# Reading an antibody interface with translation initiation factor IF-1

Target, bacterial translation initiation factor IF-1: MAKEAKIRVEGKVLKVNHDVYEVELPNKAIIMAHVSGQMRMNVIRILPGDTVVVEMSPYDLKRGRITYRK

Starting antibody Fv: VH: QVQLVQSGAEVKKPGASVKVSCKASGYTFTKYAINWMRQAPGQGLEWMGWIIDMIGPLTYADKFQGRVTFTLDTSISTAYMELSRLRSDDTAVYYCARALENTKLIPAYWGQGTLVTVSS VL: DVVMTQSPLSLPVTLGQPASISCRSSQSFESEEKSRRVHWYLQKPGQSPQLLIYLLSKRFSGVPDRFSGSGSGTDFTLKISRVEAEDVGVYYCMQGLGLPATFGQGTKLEIK

A model of the two together, with the target as the first chain:
């Protein structure tokens, strides 16, 4: 099975509104992200200023899924 | 008008490296990804990977991992592809292509191509 | 890797007649959204490839409406309703579901 096409990049959390996160990428683009189901199951808290790893579709670079908090 | 102009043809010996340039105009260079593809003589197209400014190389195809490097020089709106340890089966026309949109990485606007010939 | 297999590989067509090019993926595209990650290119003789159809069925700027794309699952089709002389070249499908992105082997359209 071929791997689904995904992009992984680090970003900085700017704002948190319930389960929606504004994340600034290194190119200053701001994306809207949600946490992965695994992170929700592990009750990992993410705050403004945190650095996160975001997984994005190459077909939708304005949205992402947070998979790791550094 | 979007335009990508690539560097001229090159002849290389096996084991050497080649660096192909791709100068962009007609758009905001840093907002769109650049795809790289190649086409061996008489053969089909092969995707090599993509790069976007400030994020760096997003993906190299596994086949080229360890031999290919994508870079950007945003001061002159130019993308580069460097391929090392060349072999005869690297003989191909190399293409850069700007993504269709800044949020979708589909190759849309192609350079004219750069023939790289690897021969002993 | 996802393999895209085109048929036919050579397609001689009479001017004004329809043409149909098939592309089959080695992996099923399981959702409607993901099955739209197929694109079509034309490489005219001596030229760089040019985008024709993206996201399954959307025509790129300047592409005549005689070109259309469709498909789902593993089967994708590019249709030309009436072939014109300027349509000569090699047609490639491309998938964006998996990494690496891959192209079909090409279909050479010729006027007979």
């Amino acid at each position: 099975m071929a791997k689904e096409a995904k992009i992984r990049v680090e970003g900085k959390v700017l704002k948190v509104n319930h389960d929606v996160y504004e994340v600034e990428l290194p190119n200053k683009a701001i994306i809207m992200a949600h946490v992965s189901g695994q992170m929700r199951m592990n009750v990992i808290r993410i705050l403004p200023g945190d650095t996160v790893v975001v997984e994005m579709s190459p077909y939708d670079l304005k949205r992402g899924r947070i998979t790791y908090r550094k | 008008q979007v335009q990508l102009v690539q560097s001229g043809a090159e002849v290389k010996k096996p084991g050497a490296s080649v660096k192909v340039s791709c100068k962009a105009s007609g758009y905001t260079f840093t907002k769109y990804a650049i795809n790289w593809m190649r086409q061996a003589p008489g053969q089909g197209l092969e995707w090599m990977g993509w790069i976007i400014d400030m994020i760096g190389p997003l993906t190299y195809a596994d086949k080229f991992q360890g031999r290919v490097t994508f870079t950007l020089d945003t001061s002159i709106s130019t993308a580069y592809m460097e391929l090392s340890r060349l072999r005869s089966d690297d003989t191909a026309v190399y293409y850069c292509a700007r993504a269709l949109e800044n949020t979708k990485l589909i190759p849309a606007y192609w350079g004219q191509g750069t023939l790289v010939t690897v021969s002993s | 890797d996802v393999v895209m297999t085109q048929s036919p590989l050579s397609l001689p067509v009479t001017l004004g007649q329809p043409a149909s090019i098939s592309c089959r993926s080695s992996q099923s595209f399981e959702s409607e959204e993901k099955s739209r990650r197929v694109h079509w290119y034309l490489q005219k003789p001596g030229q760089s490839p040019q985008l024709l159809i993206y996201l399954l069925s959307k025509r790129f700027s300047g592409v005549p409406d005689r070109f259309s794309g469709s498909g789902s699952g593993t089967d994708f089709t590019l249709k030309i309703s009436r072939v014109e002389a300027e349509d000569v070249g090699v047609y490639y499908c491309m998938q964006g579901l998996g990494l690496p992105a891959t192209f079909g082997q090409g279909t050479k359209l010729e006027i007979k």

Binder residues carry H: or L: for the heavy or light chain, and target residues have no prefix. Numbering is sequential along each chain rather than by an antibody scheme. All structures and binding effects here were predicted by computation, and none was measured.

The site combined the target's N-terminal tail (M1 to A5), strand residues I7 to V9, the region around N27, and a loop from S57 to K62. In the starting design, CDR-H2 lay against I7, V9 and N27, while CDR-H3 hydrogen-bonded to the loop's backbone. The light chain held the tail, and both chains surrounded Y59.

Each candidate was made from, and compared with, the best design so far, called the reference.

## Candidate 1

The H:M54E, L:L55I, L:G96D variant's predicted affinity sank far below that of the starting design. H:M54 had rested against N27 and L:L55 against Y59, with L:G96 grazing A5 and Y59. The candidate could not be placed reliably on the target, so its contacts were unknown. Burying a new carboxylate may have been costly, but no single mutation could be blamed.

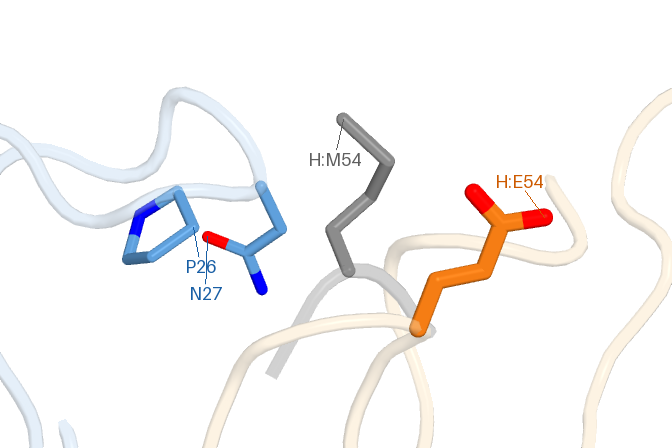
H:M54E beside P26 and N27, with the old side chain gray, the new one orange and target residues blue. Dashes in these pictures mark polar contacts in a single prediction; a bond that most other predictions lack is treated as absent in the text.

## Candidate 2

The bottom line on H:P57K with L:L97V was improved predicted binding. H:P57 had made no consistent contact, whereas lysine lay across I7 and V9 and hydrogen-bonded to the backbone of R8. Lysine can do both because its amine sits on a long hydrocarbon stem.

Nearby, H:D53 gained a backbone hydrogen bond to N27, H:M54 shifted its packing from N27 to L61, and H:I55 left V9 and N27. L:V97 kept the backbone bond to A5. The contact changes centred on CDR-H2, although the mutations were not tested separately. Both were carried forward in the new reference.

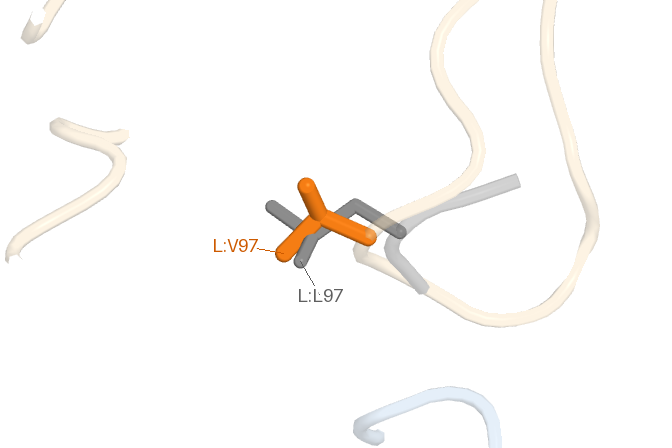
L:L97V, with no target residue near enough to be drawn.

## Candidate 3

Carrying H:I55Q, H:K57H and L:V97L, the binder was predicted to be severely impaired relative to the reference. H:I55 had nestled against L25 and M56, but glutamine only brushed V9 and P26. Histidine stayed on I7 and V9 without the bond to R8, and H:M54 lost L61. The restored L:L97 still bonded to A5. A polar amide plausibly suited the hydrophobic patch poorly, though the other mutations may have contributed.

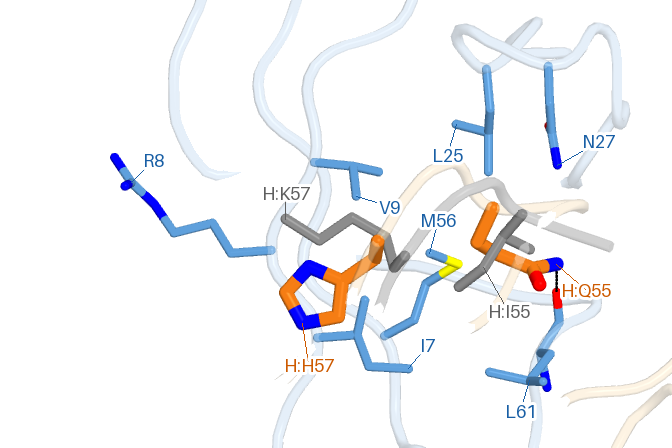
H:I55Q and H:K57H among I7, R8, V9, L25 and M56.

## Candidate 4

For modelled binding, the pair H:I55L and H:K57W was harmful. Leucine kept M56 but traded L25 for I7 and L61, showing that even an isomer can pack differently. Tryptophan covered I7 and V9 but, like histidine, made no bond to R8. Either the altered branching or the bulky ring may have spoiled the fit.

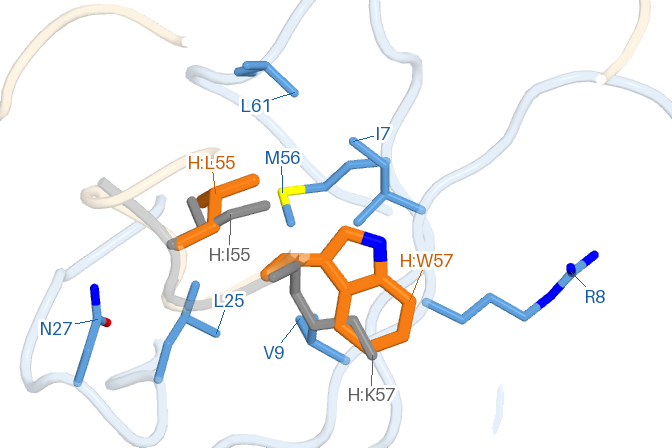
H:I55L and H:K57W with I7, R8, V9, L25, M56 and L61.

## Candidate 5

Once H:M54L, H:I55V and L:G96A were introduced, the predicted interaction weakened sharply. H:L54 retained a backbone bond to N27 but lost methionine's contact with L61. H:V55 still met L25 and M56, L:A96 remained marginal to A5 and Y59, and L:K34 added packing against E4. These modest changes did not readily explain so large a drop.

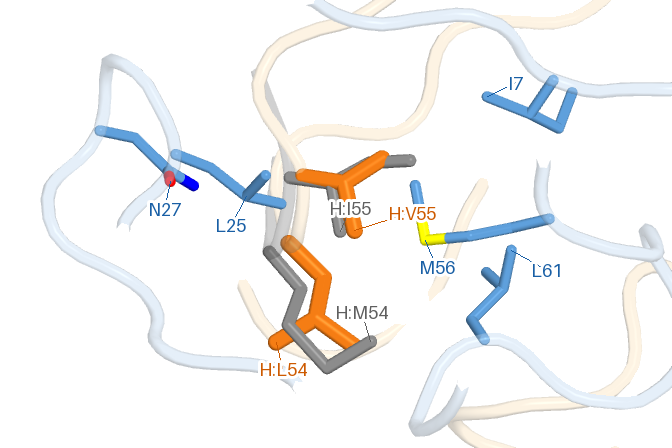
H:I55V and H:M54L near L25, N27, M56 and L61.

## Candidate 6

The H:I52M, H:I55T, L:K34F variant's computed affinity fell far below the reference's. Previously, H:I52 had touched I7, H:I55 had met L25 and M56, and L:K34 had formed a salt bridge with E4. No dependable bound structure emerged. Threonine brought a hydroxyl to a hydrophobic position and phenylalanine could not form a salt bridge, but the cause remained unresolved.

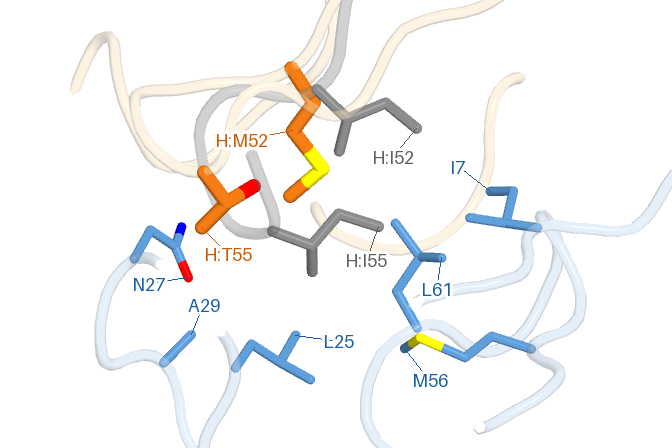
H:I55T and H:I52M laid onto the reference's pose, near I7, L25, M56 and L61.

## Candidate 7

For H:I55V with L:G96A, the verdict was much poorer predicted binding. Valine again kept L25 and M56. Alanine now pressed against Y59 and bonded to it through the backbone, while L:K34 gained packing with E4 and L:R37 lost its hydrogen bond to S57.

This was candidate 5 without H:M54L, so a large loss did not require that mutation. Valine may have underfilled its patch, or alanine may have crowded the space around Y59.

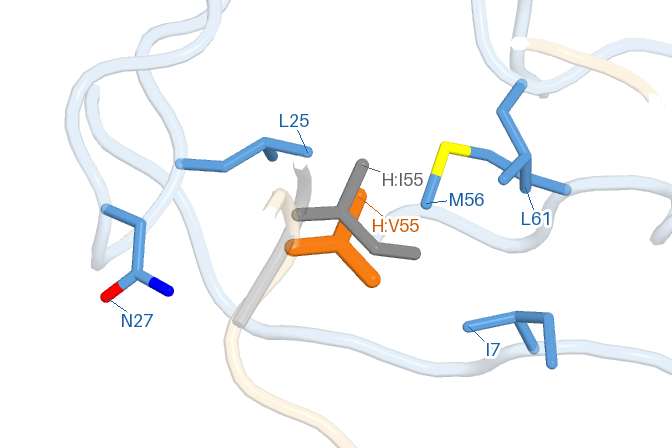
H:I55V with I7, L25, N27, M56 and L61.

## Candidate 8

With H:D53S, H:I106F and L:L55Y, the binder was expected to bind less well than the reference. Serine preserved the backbone bond to N27, and both new rings contacted Y59, as their predecessors had. I7 lost contact with H:K57 and gained it with H:L105. Larger rings may have fitted awkwardly around Y59, but the contacts gave no clear explanation.

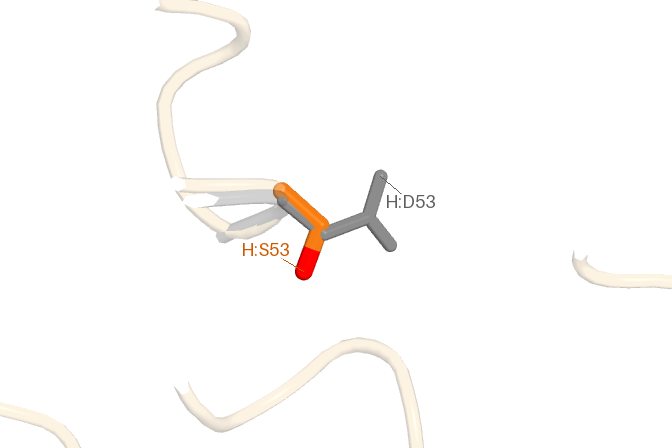
H:D53S, with no target residue within drawing distance.

## Candidate 9

For predicted binding, the combination of H:K104V, H:L105V and L:K34G was beneficial. H:K104 had lain against Y59, while H:L105 had touched P58 and L61 and bonded to the P58 backbone. Now H:V104 took over that bond and sat among I7, P58 and L61, leaving H:V105 facing Y59.

H:N102 likewise gained packing and hydrogen bonds with D60, as H:T103 gave up its backbone bonds to D60 and L61. In effect, CDR-H3 had slipped by one residue along the target loop. H:W50 also lost P58, and L:G34 could not keep the salt bridge to E4.

Valine favors an extended backbone, which may have supported the new alignment, but the gain belonged to the three mutations jointly. All were carried forward in the new reference.

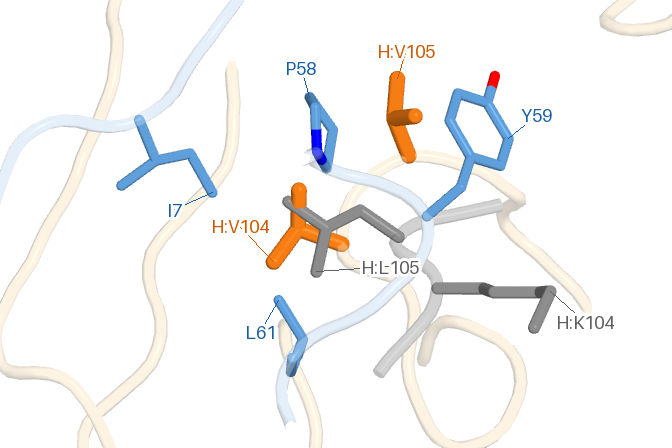
H:K104V and H:L105V with I7, P58, Y59 and L61, the old binder laid onto the new pose.

## Candidate 10

After H:E101Y and L:L55V were introduced, the predicted interaction persisted at about the same strength. H:E101 had lacked a stable partner, and tyrosine only skimmed K62. The shorter L:V55 no longer reached Y59.

Elsewhere, L:H39 gained packing with Y59 and L:E30 a bond to the E4 backbone, while the H:N102 backbone bond to D60 and the L:R37 salt bridge to E4 disappeared. Gains and losses may have balanced. Neither mutation was kept.

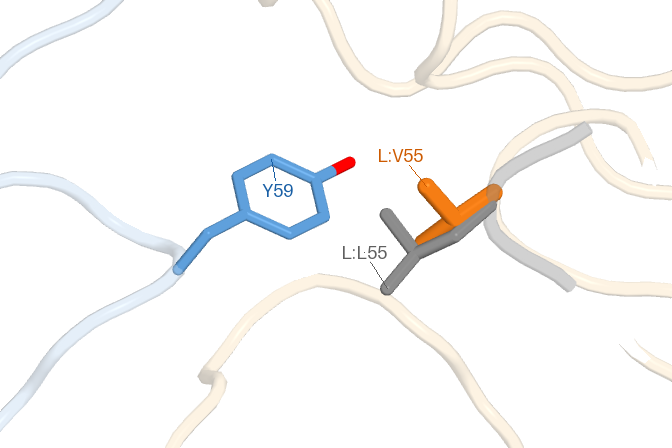
L:L55V beside Y59.

## Candidate 11

The L:E30V, L:S31Y, L:R37Y variant's predicted affinity dropped below the reference's. All three original residues had engaged E4, through hydrogen bonds from L:S31 and the L:E30 backbone and a salt bridge from L:R37. L:V30 kept M1 but lost K3 and E4, L:Y31 scarcely reached E4, and L:Y37 retained only Y59. Stripping polar partners from the E4 carboxylate probably outweighed a new contact between L:L99 and A5.

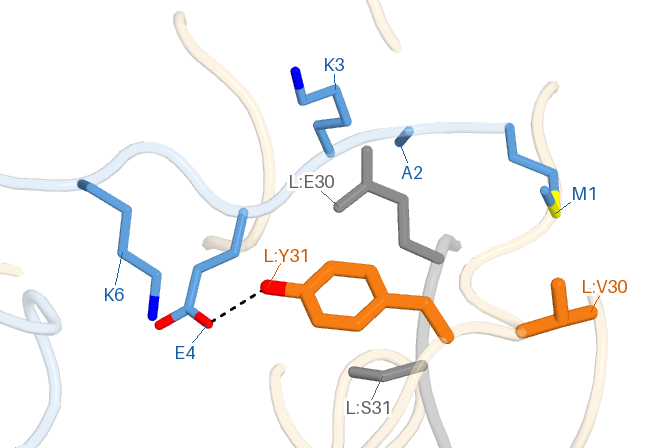
L:E30V and L:S31Y near M1, A2, K3 and E4, the old binder laid onto the new pose.

## Candidate 12

The upshot of L:L55V with L:G96P was poorer modelled binding. Valine again lost Y59, whereas proline packed against it and kept the backbone bond. In the heavy chain, H:N102 lost its side-chain bond and packing with D60, along with its bond to the L61 backbone.

Because candidate 10 had tolerated L:L55V, proline was the likelier culprit, though it was never tested alone. Added bulk beside Y59 may have disturbed how the target loop was seated.

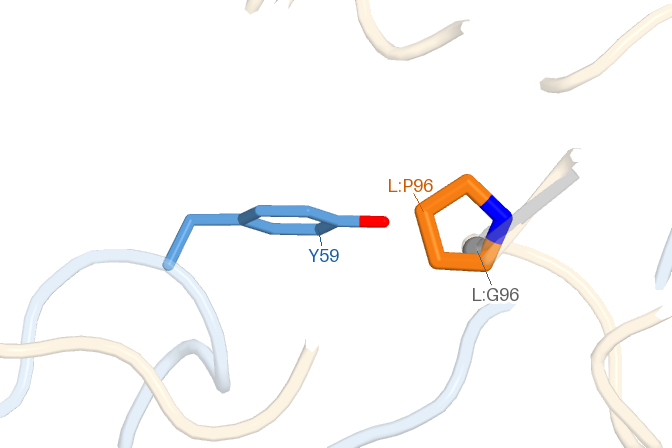
L:G96P beside Y59.

## Candidate 13

Carrying H:K57A and L:S31T, the binder was essentially unchanged in predicted binding. Alanine gave up the bond to R8 and only grazed I7 and V9. Threonine preserved serine's hydrogen bonds to E4 and added packing there. Either these effects cancelled or lysine's contacts mattered little in this reference, a caution against crediting candidate 2 to the R8 bond alone. The reference was retained.

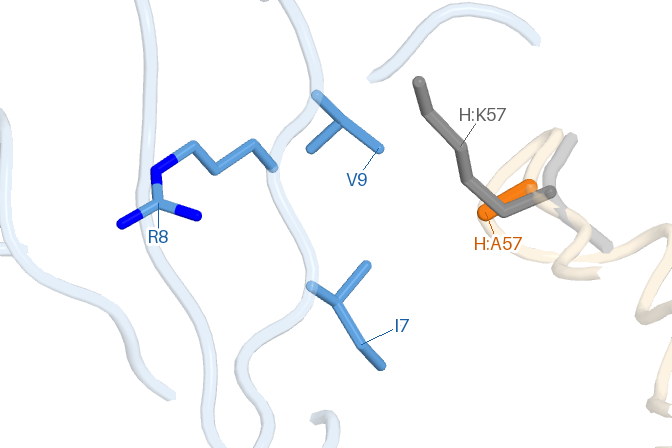
H:K57A with I7, R8 and V9.

## Candidate 14

For computed binding, the set H:I52M, L:F29A and L:E30V was detrimental. Methionine turned a glancing contact with L61 into packing, although H:M54 lost that residue. L:F29 had touched A2, and L:E30 had touched M1, K3 and E4, but neither replacement held a steady contact. H:N102 and H:T103 also lost bonds to the backbones of D60 and P58. As in candidate 11, a looser hold on the tail was a plausible cause.

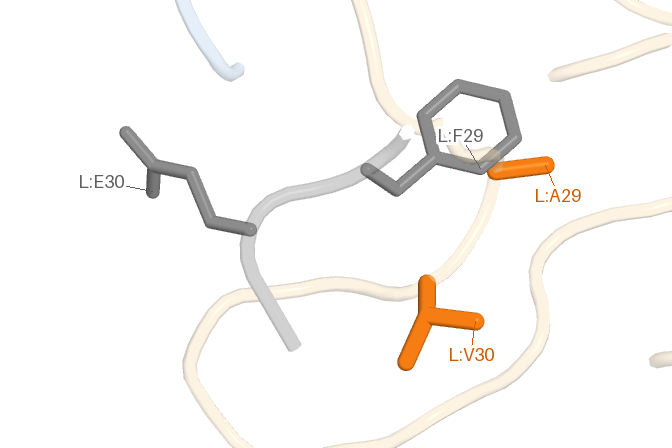
L:E30V and L:F29A, the old binder laid onto the new pose, with no target residue close enough to draw.

## Candidate 15

Once H:N102R, L:F29Y and L:G98M were in place, the modelled interaction weakened greatly. H:N102 had hydrogen-bonded to D60, L61 and K62, whereas arginine merely brushed L61. H:T103 lost P58 and Y59, and H:W50 moved from I7 to P58. At the tail, L:Y29 largely withdrew from A2 as L:M98 moved against it.

The lost asparagine network seemed the strongest explanation. A short amide can bond to a nearby backbone where a long, charged side chain may not fit.

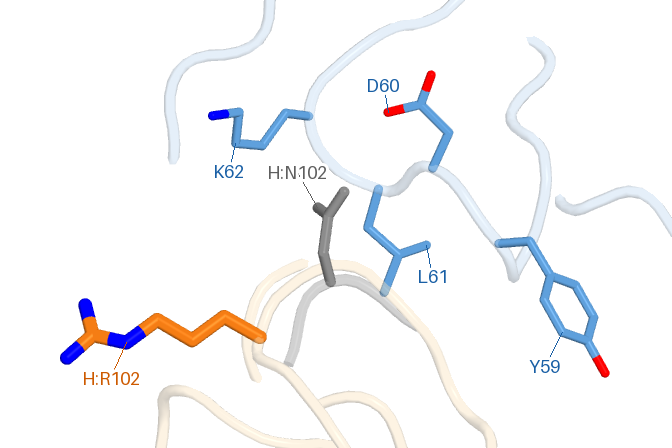
H:N102R with Y59, D60, L61 and K62.

## Candidate 16

The L:E30D, L:R37W, L:L55F variant's expected affinity sank below the reference's. Aspartate kept M1 and K3 but left E4, forming a backbone bond with A2 instead. Tryptophan touched E4 and Y59 without arginine's salt bridge, and L:F55 stayed on Y59. L:S31 lost its bonds to E4, and H:T103 its bond to P58. Again, packing probably could not replace polar partners for E4.

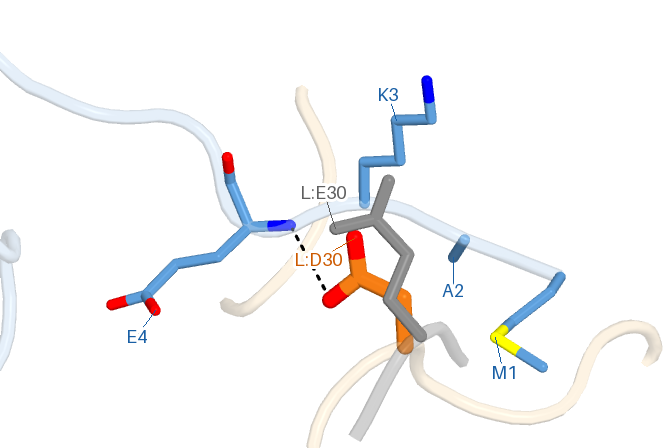
L:E30D with M1, A2, K3 and E4.

## The resulting design

Candidate 9 was the best overall, with predicted binding far better than the starting design's and a confidently modelled interface. It carried H:P57K, H:K104V, H:L105V, L:K34G and L:L97V.

Final sequence: VH: QVQLVQSGAEVKKPGASVKVSCKASGYTFTKYAINWMRQAPGQGLEWMGWIIDMIGKLTYADKFQGRVTFTLDTSISTAYMELSRLRSDDTAVYYCARALENTVVIPAYWGQGTLVTVSS VL: DVVMTQSPLSLPVTLGQPASISCRSSQSFESEEGSRRVHWYLQKPGQSPQLLIYLLSKRFSGVPDRFSGSGSGTDFTLKISRVEAEDVGVYYCMQGVGLPATFGQGTKLEIK

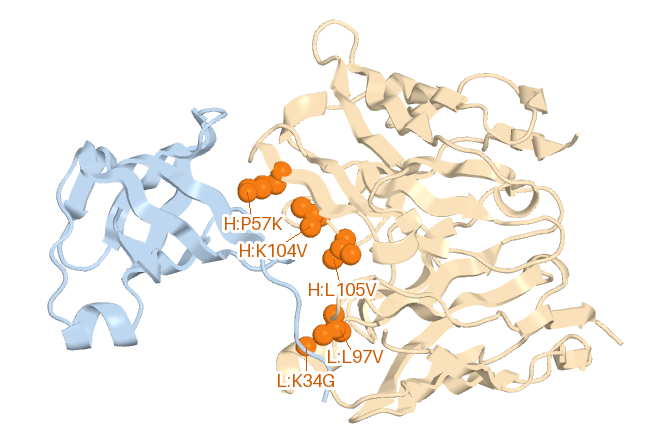
The whole final complex, with the target pale blue, the binder pale orange and side chains that differ from the start as orange spheres.

## What this target wants from a binder

Because mutations came in groups, preferences at single positions remain inferences. Along P58 to K62, the predictions favored a closely hydrogen-bonded CDR-H3, with a short amide at H:102 and compact hydrophobic residues at H:104 and H:105. Around Y59, they favored aliphatic packing from H:V105 and H:I106, a hydrogen bond from L:H39, and glycine at L:96.

On the hydrophobic patch around I7, L25 and L61, they favored H:M54 and H:I55. At the tail, they favored L:F29 against A2, glutamate at L:30, a small hydroxyl side chain at L:31, arginine at L:37 to pair with E4, and the L:97 backbone against A5.

H:57, H:101 and L:55 tolerated some change, and the L:K34 salt bridge was dispensable. The predictions argued against replacing H:I55, L:G96 or H:N102, adding aromatic bulk around Y59, or exchanging the remaining polar partners of E4 for hydrophobic ones.